The target was the immunity protein 40 domain-containing protein from Spirosoma.

Target sequence: MRTLAAKLGHLRKKIEEERGEFTLFTFVLPEDTIAWDLLVAAKWIDDDRTVALRYLVEEVQKVVTKEELLAISGILLLDSNELYSPGAIGSETGWEENNIEFYGRHVPKVYVFKAPIEDFQIAASR

Starting minibinder sequence: VRVRAQFVSLEYLERRYGRRLSEEEAEELARELAEEVPEEDVVEAWLTVDGGPPEPVEARVNR

Computed backbone of the complex, before any changes:
Amino acid sequence: MRTLAAKLGHLRKKIEEERGEFTLFTFVLPEDTIAWDLLVAAKWIDDDRTVALRYLVEEVQKVVTKEELLAISGILLLDSNELYSPGAIGSETGWEENNIEFYGRHVPKVYVFKAPIEDFQIAASR
Amino acid sequence: VRVRAQFVSLEYLERRYGRRLSEEEAEELARELAEEVPEEDVVEAWLTVDGGPPEPVEARVNR
């Protein structure tokens, strides 16, 4: 899983150079599943979500193996206008969080490459 | 508005339904599974056959 997360971290940087910055780029394990979702948001995605979705699918399949693709359940595009982003948090290889509430769901594990700081002030507070 | 690509493999579908499936049957079942995702506003199914690249299943779903 760490190898796949590292590949996605490199992919995020490549896509930001080619298209524009992400507001959200996270790799999330939903409750009661064994397959992961890639959750993303960006202003350039909002411009044409159908084109952006197909671009993202193509880019992901280029960097992952067939076995790694089986670990991915899907790609979810969130509306960047609903994300408040005075700043961003995350790491190049994916900062790991566990057992948090994230975009309406309980998430046992997430790798955070880029997300609004606001999302994690609540999750980090105990 | 949430938009999702739902990845489904032919291998997964054949295991789930316990039989061999034609590509046409797999496409229909992939679309049906995508319709059952209740939290997203738009879901596109993407089918993987024999380890090939995911291909979008053309939506013929009436909502």

All structures and effects described here are computed predictions, untested by experiment.

## Trial 1: positions 3, 6, 45 and 54

Four binder edits, V to M at position 3, Q to L at position 6, A to V at position 45 and P to L at position 54, were together expected to enhance affinity. This variant became the parent sequence.

In the binder's first strand, M3 kept valine's backbone pairing with target L77 and its packing on R49 and L77, while the longer side chain also reached T50 and L53. L6 gave up glutamine's hydrogen bonds to target S73, and position 45 remained without steady contact. In a binder loop, L54 lost target V57 but kept Q61 and L69, adding a backbone hydrogen bond to Q61.

Elsewhere, binder R2, R4 and E44 gained packing on target L78, L76 and L53 respectively, and R4 lost its hydrogen bond to S73. Broader nonpolar contact may have helped, but no single edit could be credited.

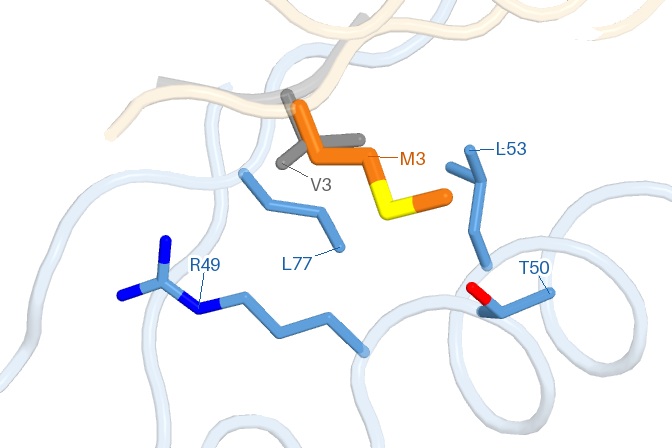
V to M at binder position 3 beside target R49, T50, L53 and L77, with the old side chain gray, the new one orange and target residues blue. These views use one predicted model apiece and draw its polar contacts as dashes; the description keeps to bonds found in a majority of the models.

## Trial 2: position 1

V to S at position 1 scored above the parent sequence and was kept. Both residues made a backbone hydrogen bond to target R49, so the contacts did not explain the gain.

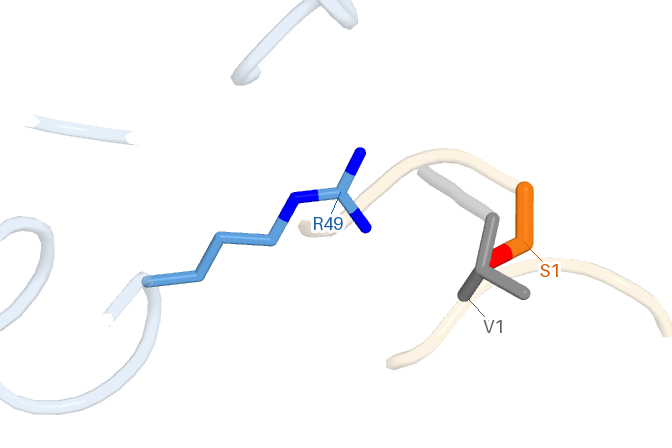
V to S at position 1, with target R49.

## Trial 3: position 23

E to K at position 23 left predicted affinity about unchanged and was not adopted. Neither residue, in the binder's second helix, touched the target steadily, which probably made the charge reversal harmless.

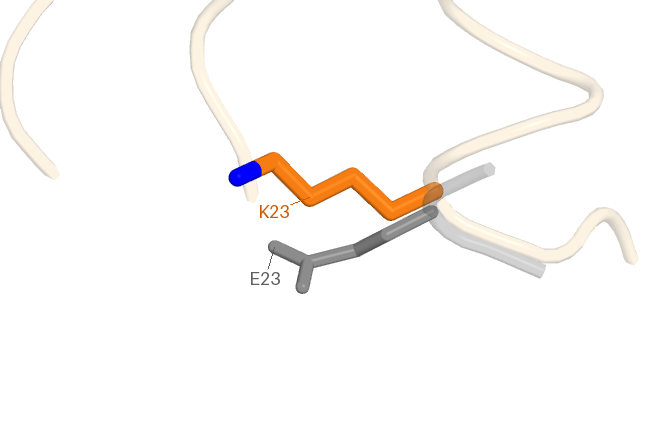
E to K at position 23, with no target residue near enough to draw.

## Trial 4: position 56

P to L at position 56 was expected to enhance affinity and joined the parent sequence. Proline had made no steady contact, and leucine only grazed target R54. Leucine generally suits a strand better than proline, so the benefit may have arisen within the binder's third strand.

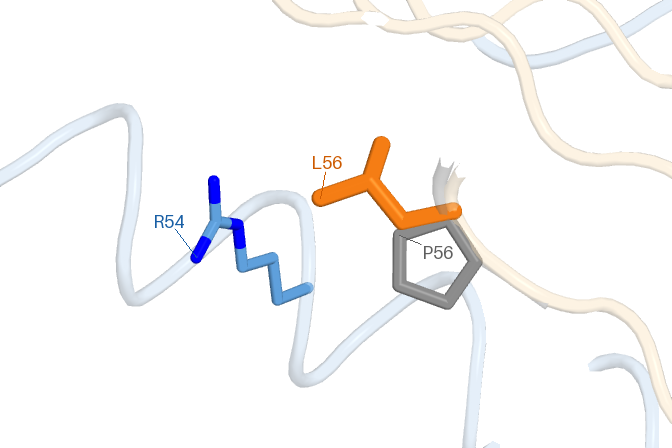
P to L at position 56, with target R54.

## Trial 5: positions 1, 3, 4 and 7

With S to V at position 1, M to I at position 3, R to F at position 4 and F to E at position 7, the binder scored far below the parent sequence, which was retained.

No reliable binding arrangement emerged. Binder F7 had nestled among target V57, L69, I72, S73, G74 and I75, and burying a charge in that largely nonpolar pocket would be costly. That was a plausible cause, though the other edits also altered contacting residues.

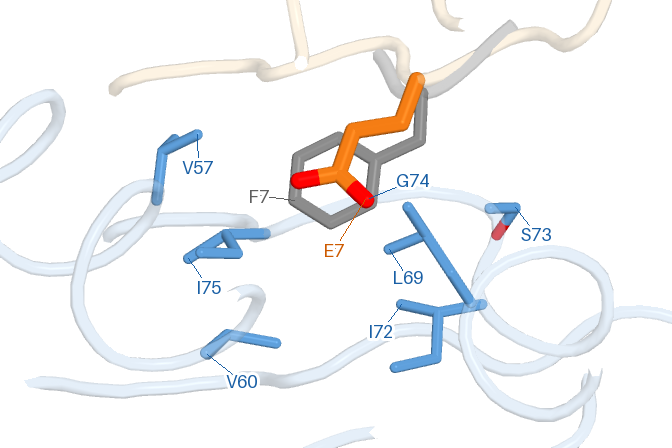
F to E at position 7, overlaid on the earlier pose, with target V57, V60, L69 and I72 through I75.

## Trial 6: positions 4 and 44

R to H at position 4 plus E to D at position 44 was expected to reduce affinity greatly and was discarded. H4 lay against target L76 as arginine had. In the binder's second strand, D44 preserved the salt bridge to target R54 but lost glutamate's packing on L53 and R54. Side-chain length may therefore matter alongside charge, although histidine could also have contributed.

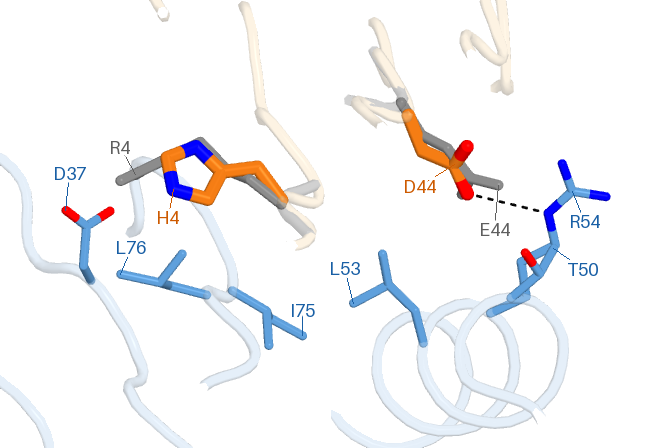
R to H at position 4 and E to D at position 44, with target D37, T50, L53, R54, I75 and L76.

## Trial 7: positions 5 and 7

Combining A to I at position 5 with F to D at position 7 scored far below the parent sequence, and neither edit was kept. The complex could not be modelled with confidence. Binder A5 had rested on target L53 while pairing with the backbone of I75. Isoleucine may have crowded that spot, and aspartate offered charge where the neighboring pocket had held an aromatic ring.

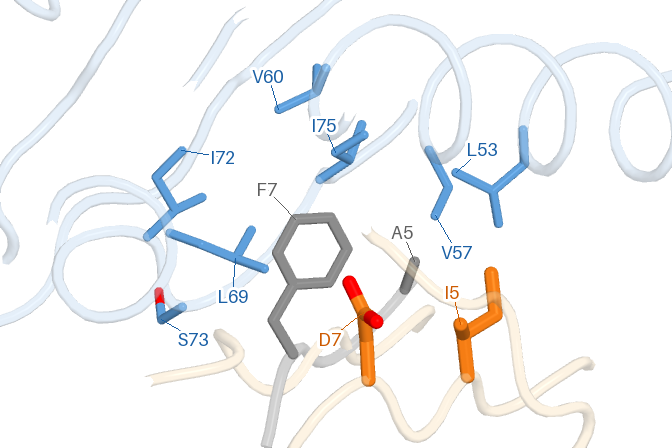
A to I at position 5 and F to D at position 7, overlaid on the earlier pose, with target L53, V57, V60, L69, I72, S73 and I75.

## Trial 8: position 10

L to K at position 10 scored about level with the parent sequence, so leucine stayed. Neither side chain in this first binder helix made steady target contact.

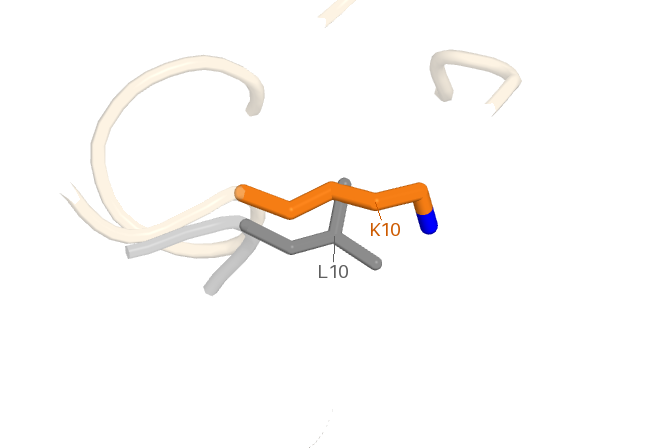
L to K at position 10, with no target residue within drawing range.

## Trial 9: position 2

R to Y at position 2 was expected to reduce affinity and was dropped. Tyrosine packed on target L76 and L78 just as arginine had, and binder E40 gained contact with L76. Packing thus did not explain the decline; arginine's charge may have suited the nearby acidic target residues D79 and E82.

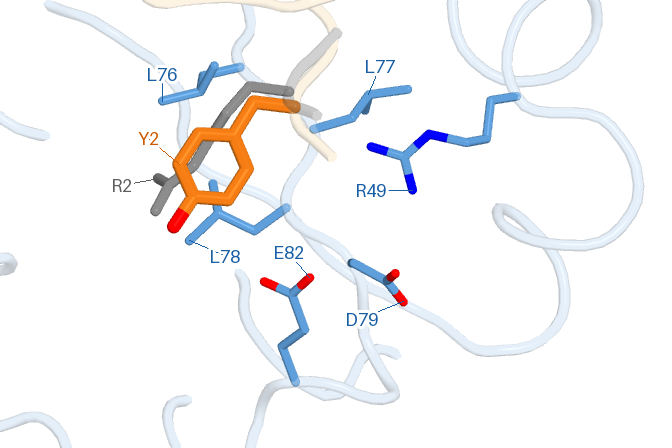
R to Y at position 2, with target R49, L76, L77, L78, D79 and E82.

## Trial 10: positions 2 and 7

A variant carrying R to L at position 2 and F to E at position 7 scored far below the parent sequence and was set aside. Its placement on the target was uncertain. It lacked the arginine that had covered target L76 and L78, and again presented a carboxylate to the nonpolar pocket. Either change could have hurt.

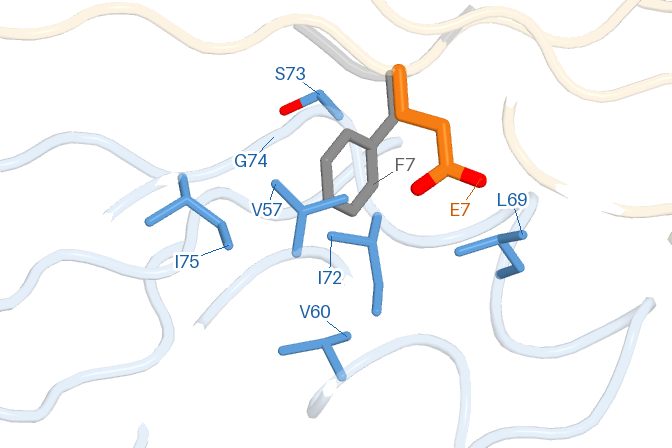
F to E at position 7, overlaid on the earlier pose, with target V57, V60, L69 and I72 through I75.

## Trial 11: positions 5 and 44

A to I at position 5 with E to I at position 44 was expected to reduce affinity sharply, so the parent sequence stood.

I5 kept alanine's contacts and added packing on target I75 and L77, but the binder shifted. I44 lost steady contact, including the salt bridge to target R54. Binder M3 left target T50 and L53, and R2 left L76. Binder E39, V43 and V45 newly touched target L76, L53 and V57 respectively, apparently without compensating. Extra bulk at position 5 may have displaced the strand, though the edits were not separated.

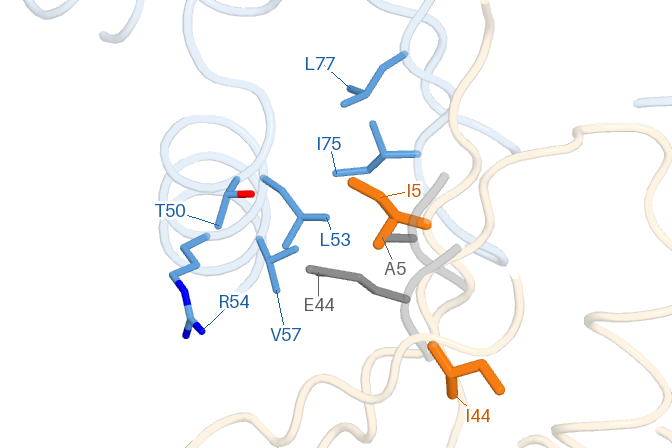
A to I at position 5 and E to I at position 44, with target T50, L53, R54, V57, I75 and L77.

## Trial 12: positions 7 and 44

F to Y at position 7 and E to Q at position 44 together scored far below the parent sequence and were not carried forward. Y7 kept its backbone pairing with target S73 and most pocket contacts, but lost I75. Q44 still packed on target L53 and hydrogen-bonded to the T50 backbone, but no longer engaged R54. A poorly accommodated hydroxyl, the missing salt bridge or both could have been responsible.

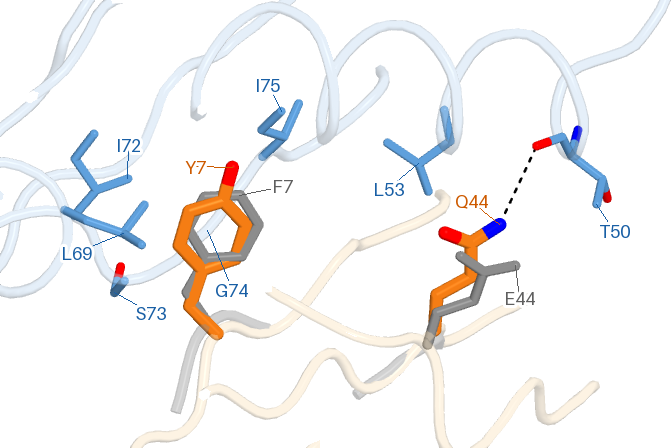
F to Y at position 7 and E to Q at position 44, with target T50, L53, L69 and I72 through I75.

## Trial 13: position 1

S to L at position 1 was expected to reduce affinity, and serine remained. Leucine kept the backbone hydrogen bond to target R49 and added packing there, but binder R2 lost target L76. Since serine had also outscored valine, this terminus seemed to prefer a small polar residue.

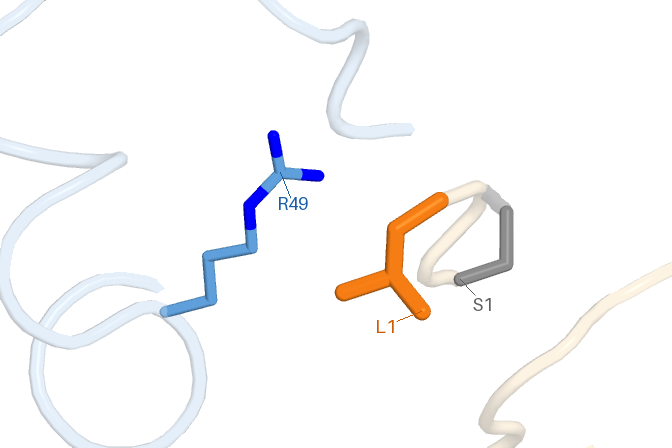
S to L at position 1, with target R49.

## Trial 14: positions 22 and 42

S to T at position 22 with V to E at position 42 scored above the parent sequence and replaced it. Loop position 22 had no steady contact before or after. E42, in the second strand, brushed target R49, which valine had not. Charge attraction may have helped, but no salt bridge was seen and neither edit was tried alone.

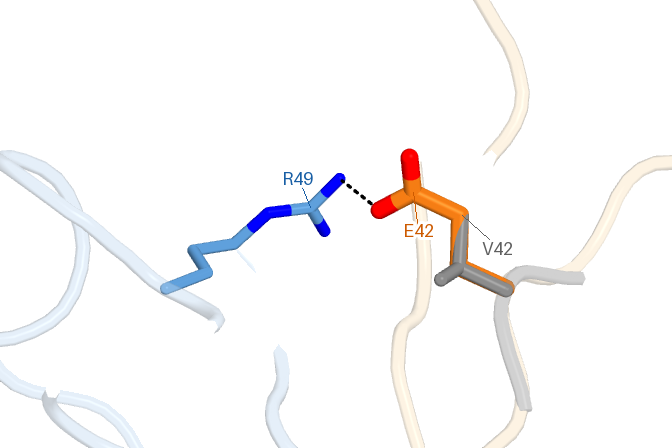
V to E at position 42, with target R49.

## Trial 15: positions 3, 6, 7 and 56

M to V at position 3, L to S at position 6, F to N at position 7 and L to I at position 56 were jointly expected to reduce affinity greatly, and none was retained. No trustworthy pose was found. Binder L6 and L56 had only skimmed the target, so shortening M3 and replacing F7's ring with a polar amide seemed the likelier causes.

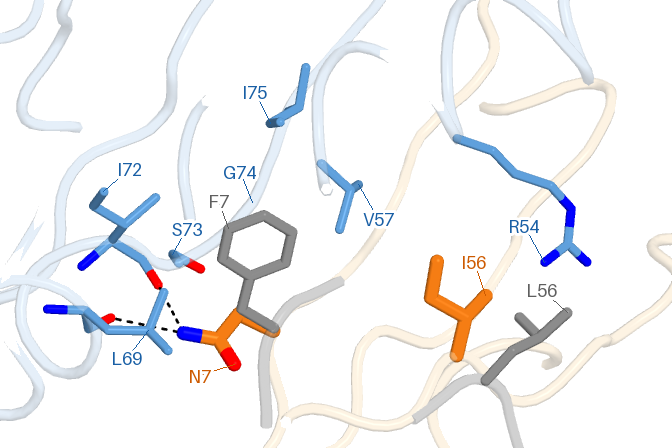
F to N at position 7 and L to I at position 56, with target R54, V57, L69 and I72 through I75.

## Trial 16: position 5

A to M at position 5 scored far below the parent sequence, so alanine stayed. This edit alone left the binder without a dependable placement. As with isoleucine, the space beside target L53 was probably too tight for a larger side chain while the backbone paired with I75.

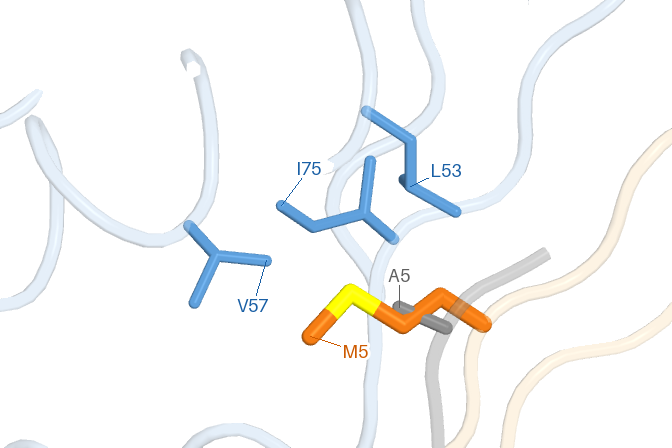
A to M at position 5, with target L53, V57 and I75.

## Trial 17: positions 2 and 46

R to D at position 2 together with W to I at position 46 was expected to reduce affinity substantially and was left out. The bound arrangement became uncertain. Aspartate replaced the long side chain resting on target L76 and may have been repelled by D79. Isoleucine lacked the broad ring that had covered target R54 and V57. Their separate effects remained unknown.

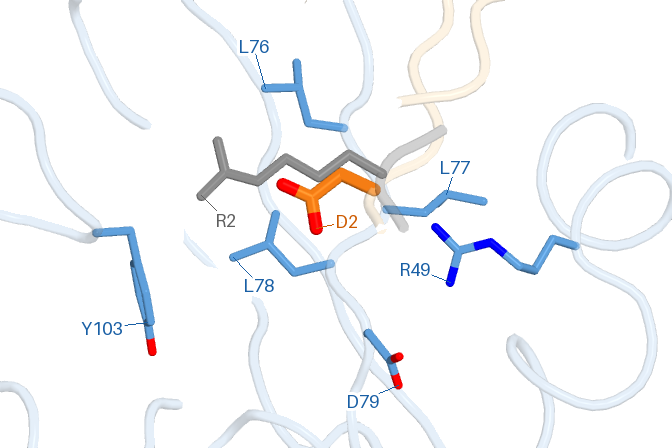
R to D at position 2, with target R49, L76, L77, L78, D79 and Y103.

## Trial 18: position 11

E to D at position 11 made little difference to predicted affinity and was not kept. Shortening this helix residue removed only a glancing contact with target L70.

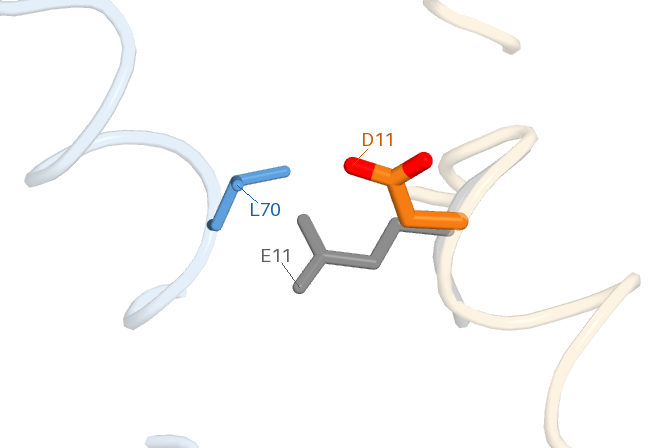
E to D at position 11, with target L70.

## Trial 19: position 59

A to I at position 59 scored about the same as the parent sequence, which stayed in place. Unlike alanine, isoleucine reached target R54 from the third strand, but apparently too lightly to matter.

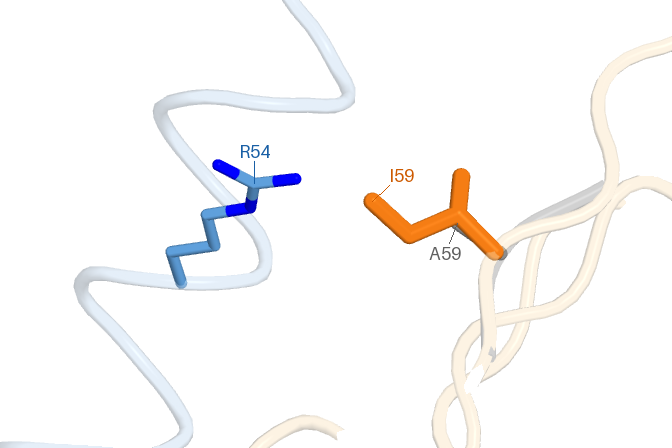
A to I at position 59, with target R54.

## What the predictions favored

The best design carried the edits from trials 1, 2, 4 and 14. It scored far above the start, with a confidently modelled interface.

Final sequence: SRMRALFVSLEYLERRYGRRLTEEEAEELARELAEEVPEEDEVEVWLTVDGGPLELVEARVNR

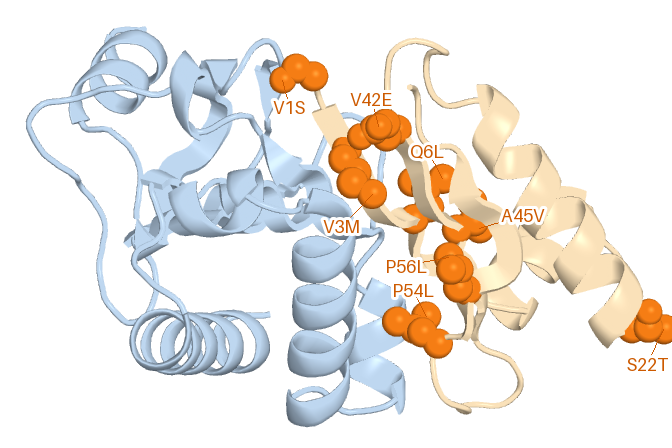
The final complex, with the target pale blue, the binder pale orange and side chains differing from the start as orange spheres.

The predictions favored a binder strand paired with the target's backbone at L77, I75 and S73 through positions 3, 5 and 7. The best version offered a long nonpolar methionine at 3, a small alanine at 5 and phenylalanine at 7 for the pocket around target V57, L69 and I75. Small polar serine suited position 1, while arginines at 2 and 4 lay against target L76.

Alongside that strand, binder E44 supplied both reach and negative charge for target L53 and R54, W46 covered target R54 and V57, and binder L54 met target Q61 and L69. Apart from position 2, these arginine, glutamate, ring and leucine preferences came from combined edits, as did that for methionine, and so were less certain.

The predictions argued most clearly against bulk at position 5, and also against tyrosine at 2 and valine or leucine at 1. Polar or charged replacements for F7 and substitutions for the target-bound E44 or W46 appeared only in variants that scored far lower, making them edits to avoid as well.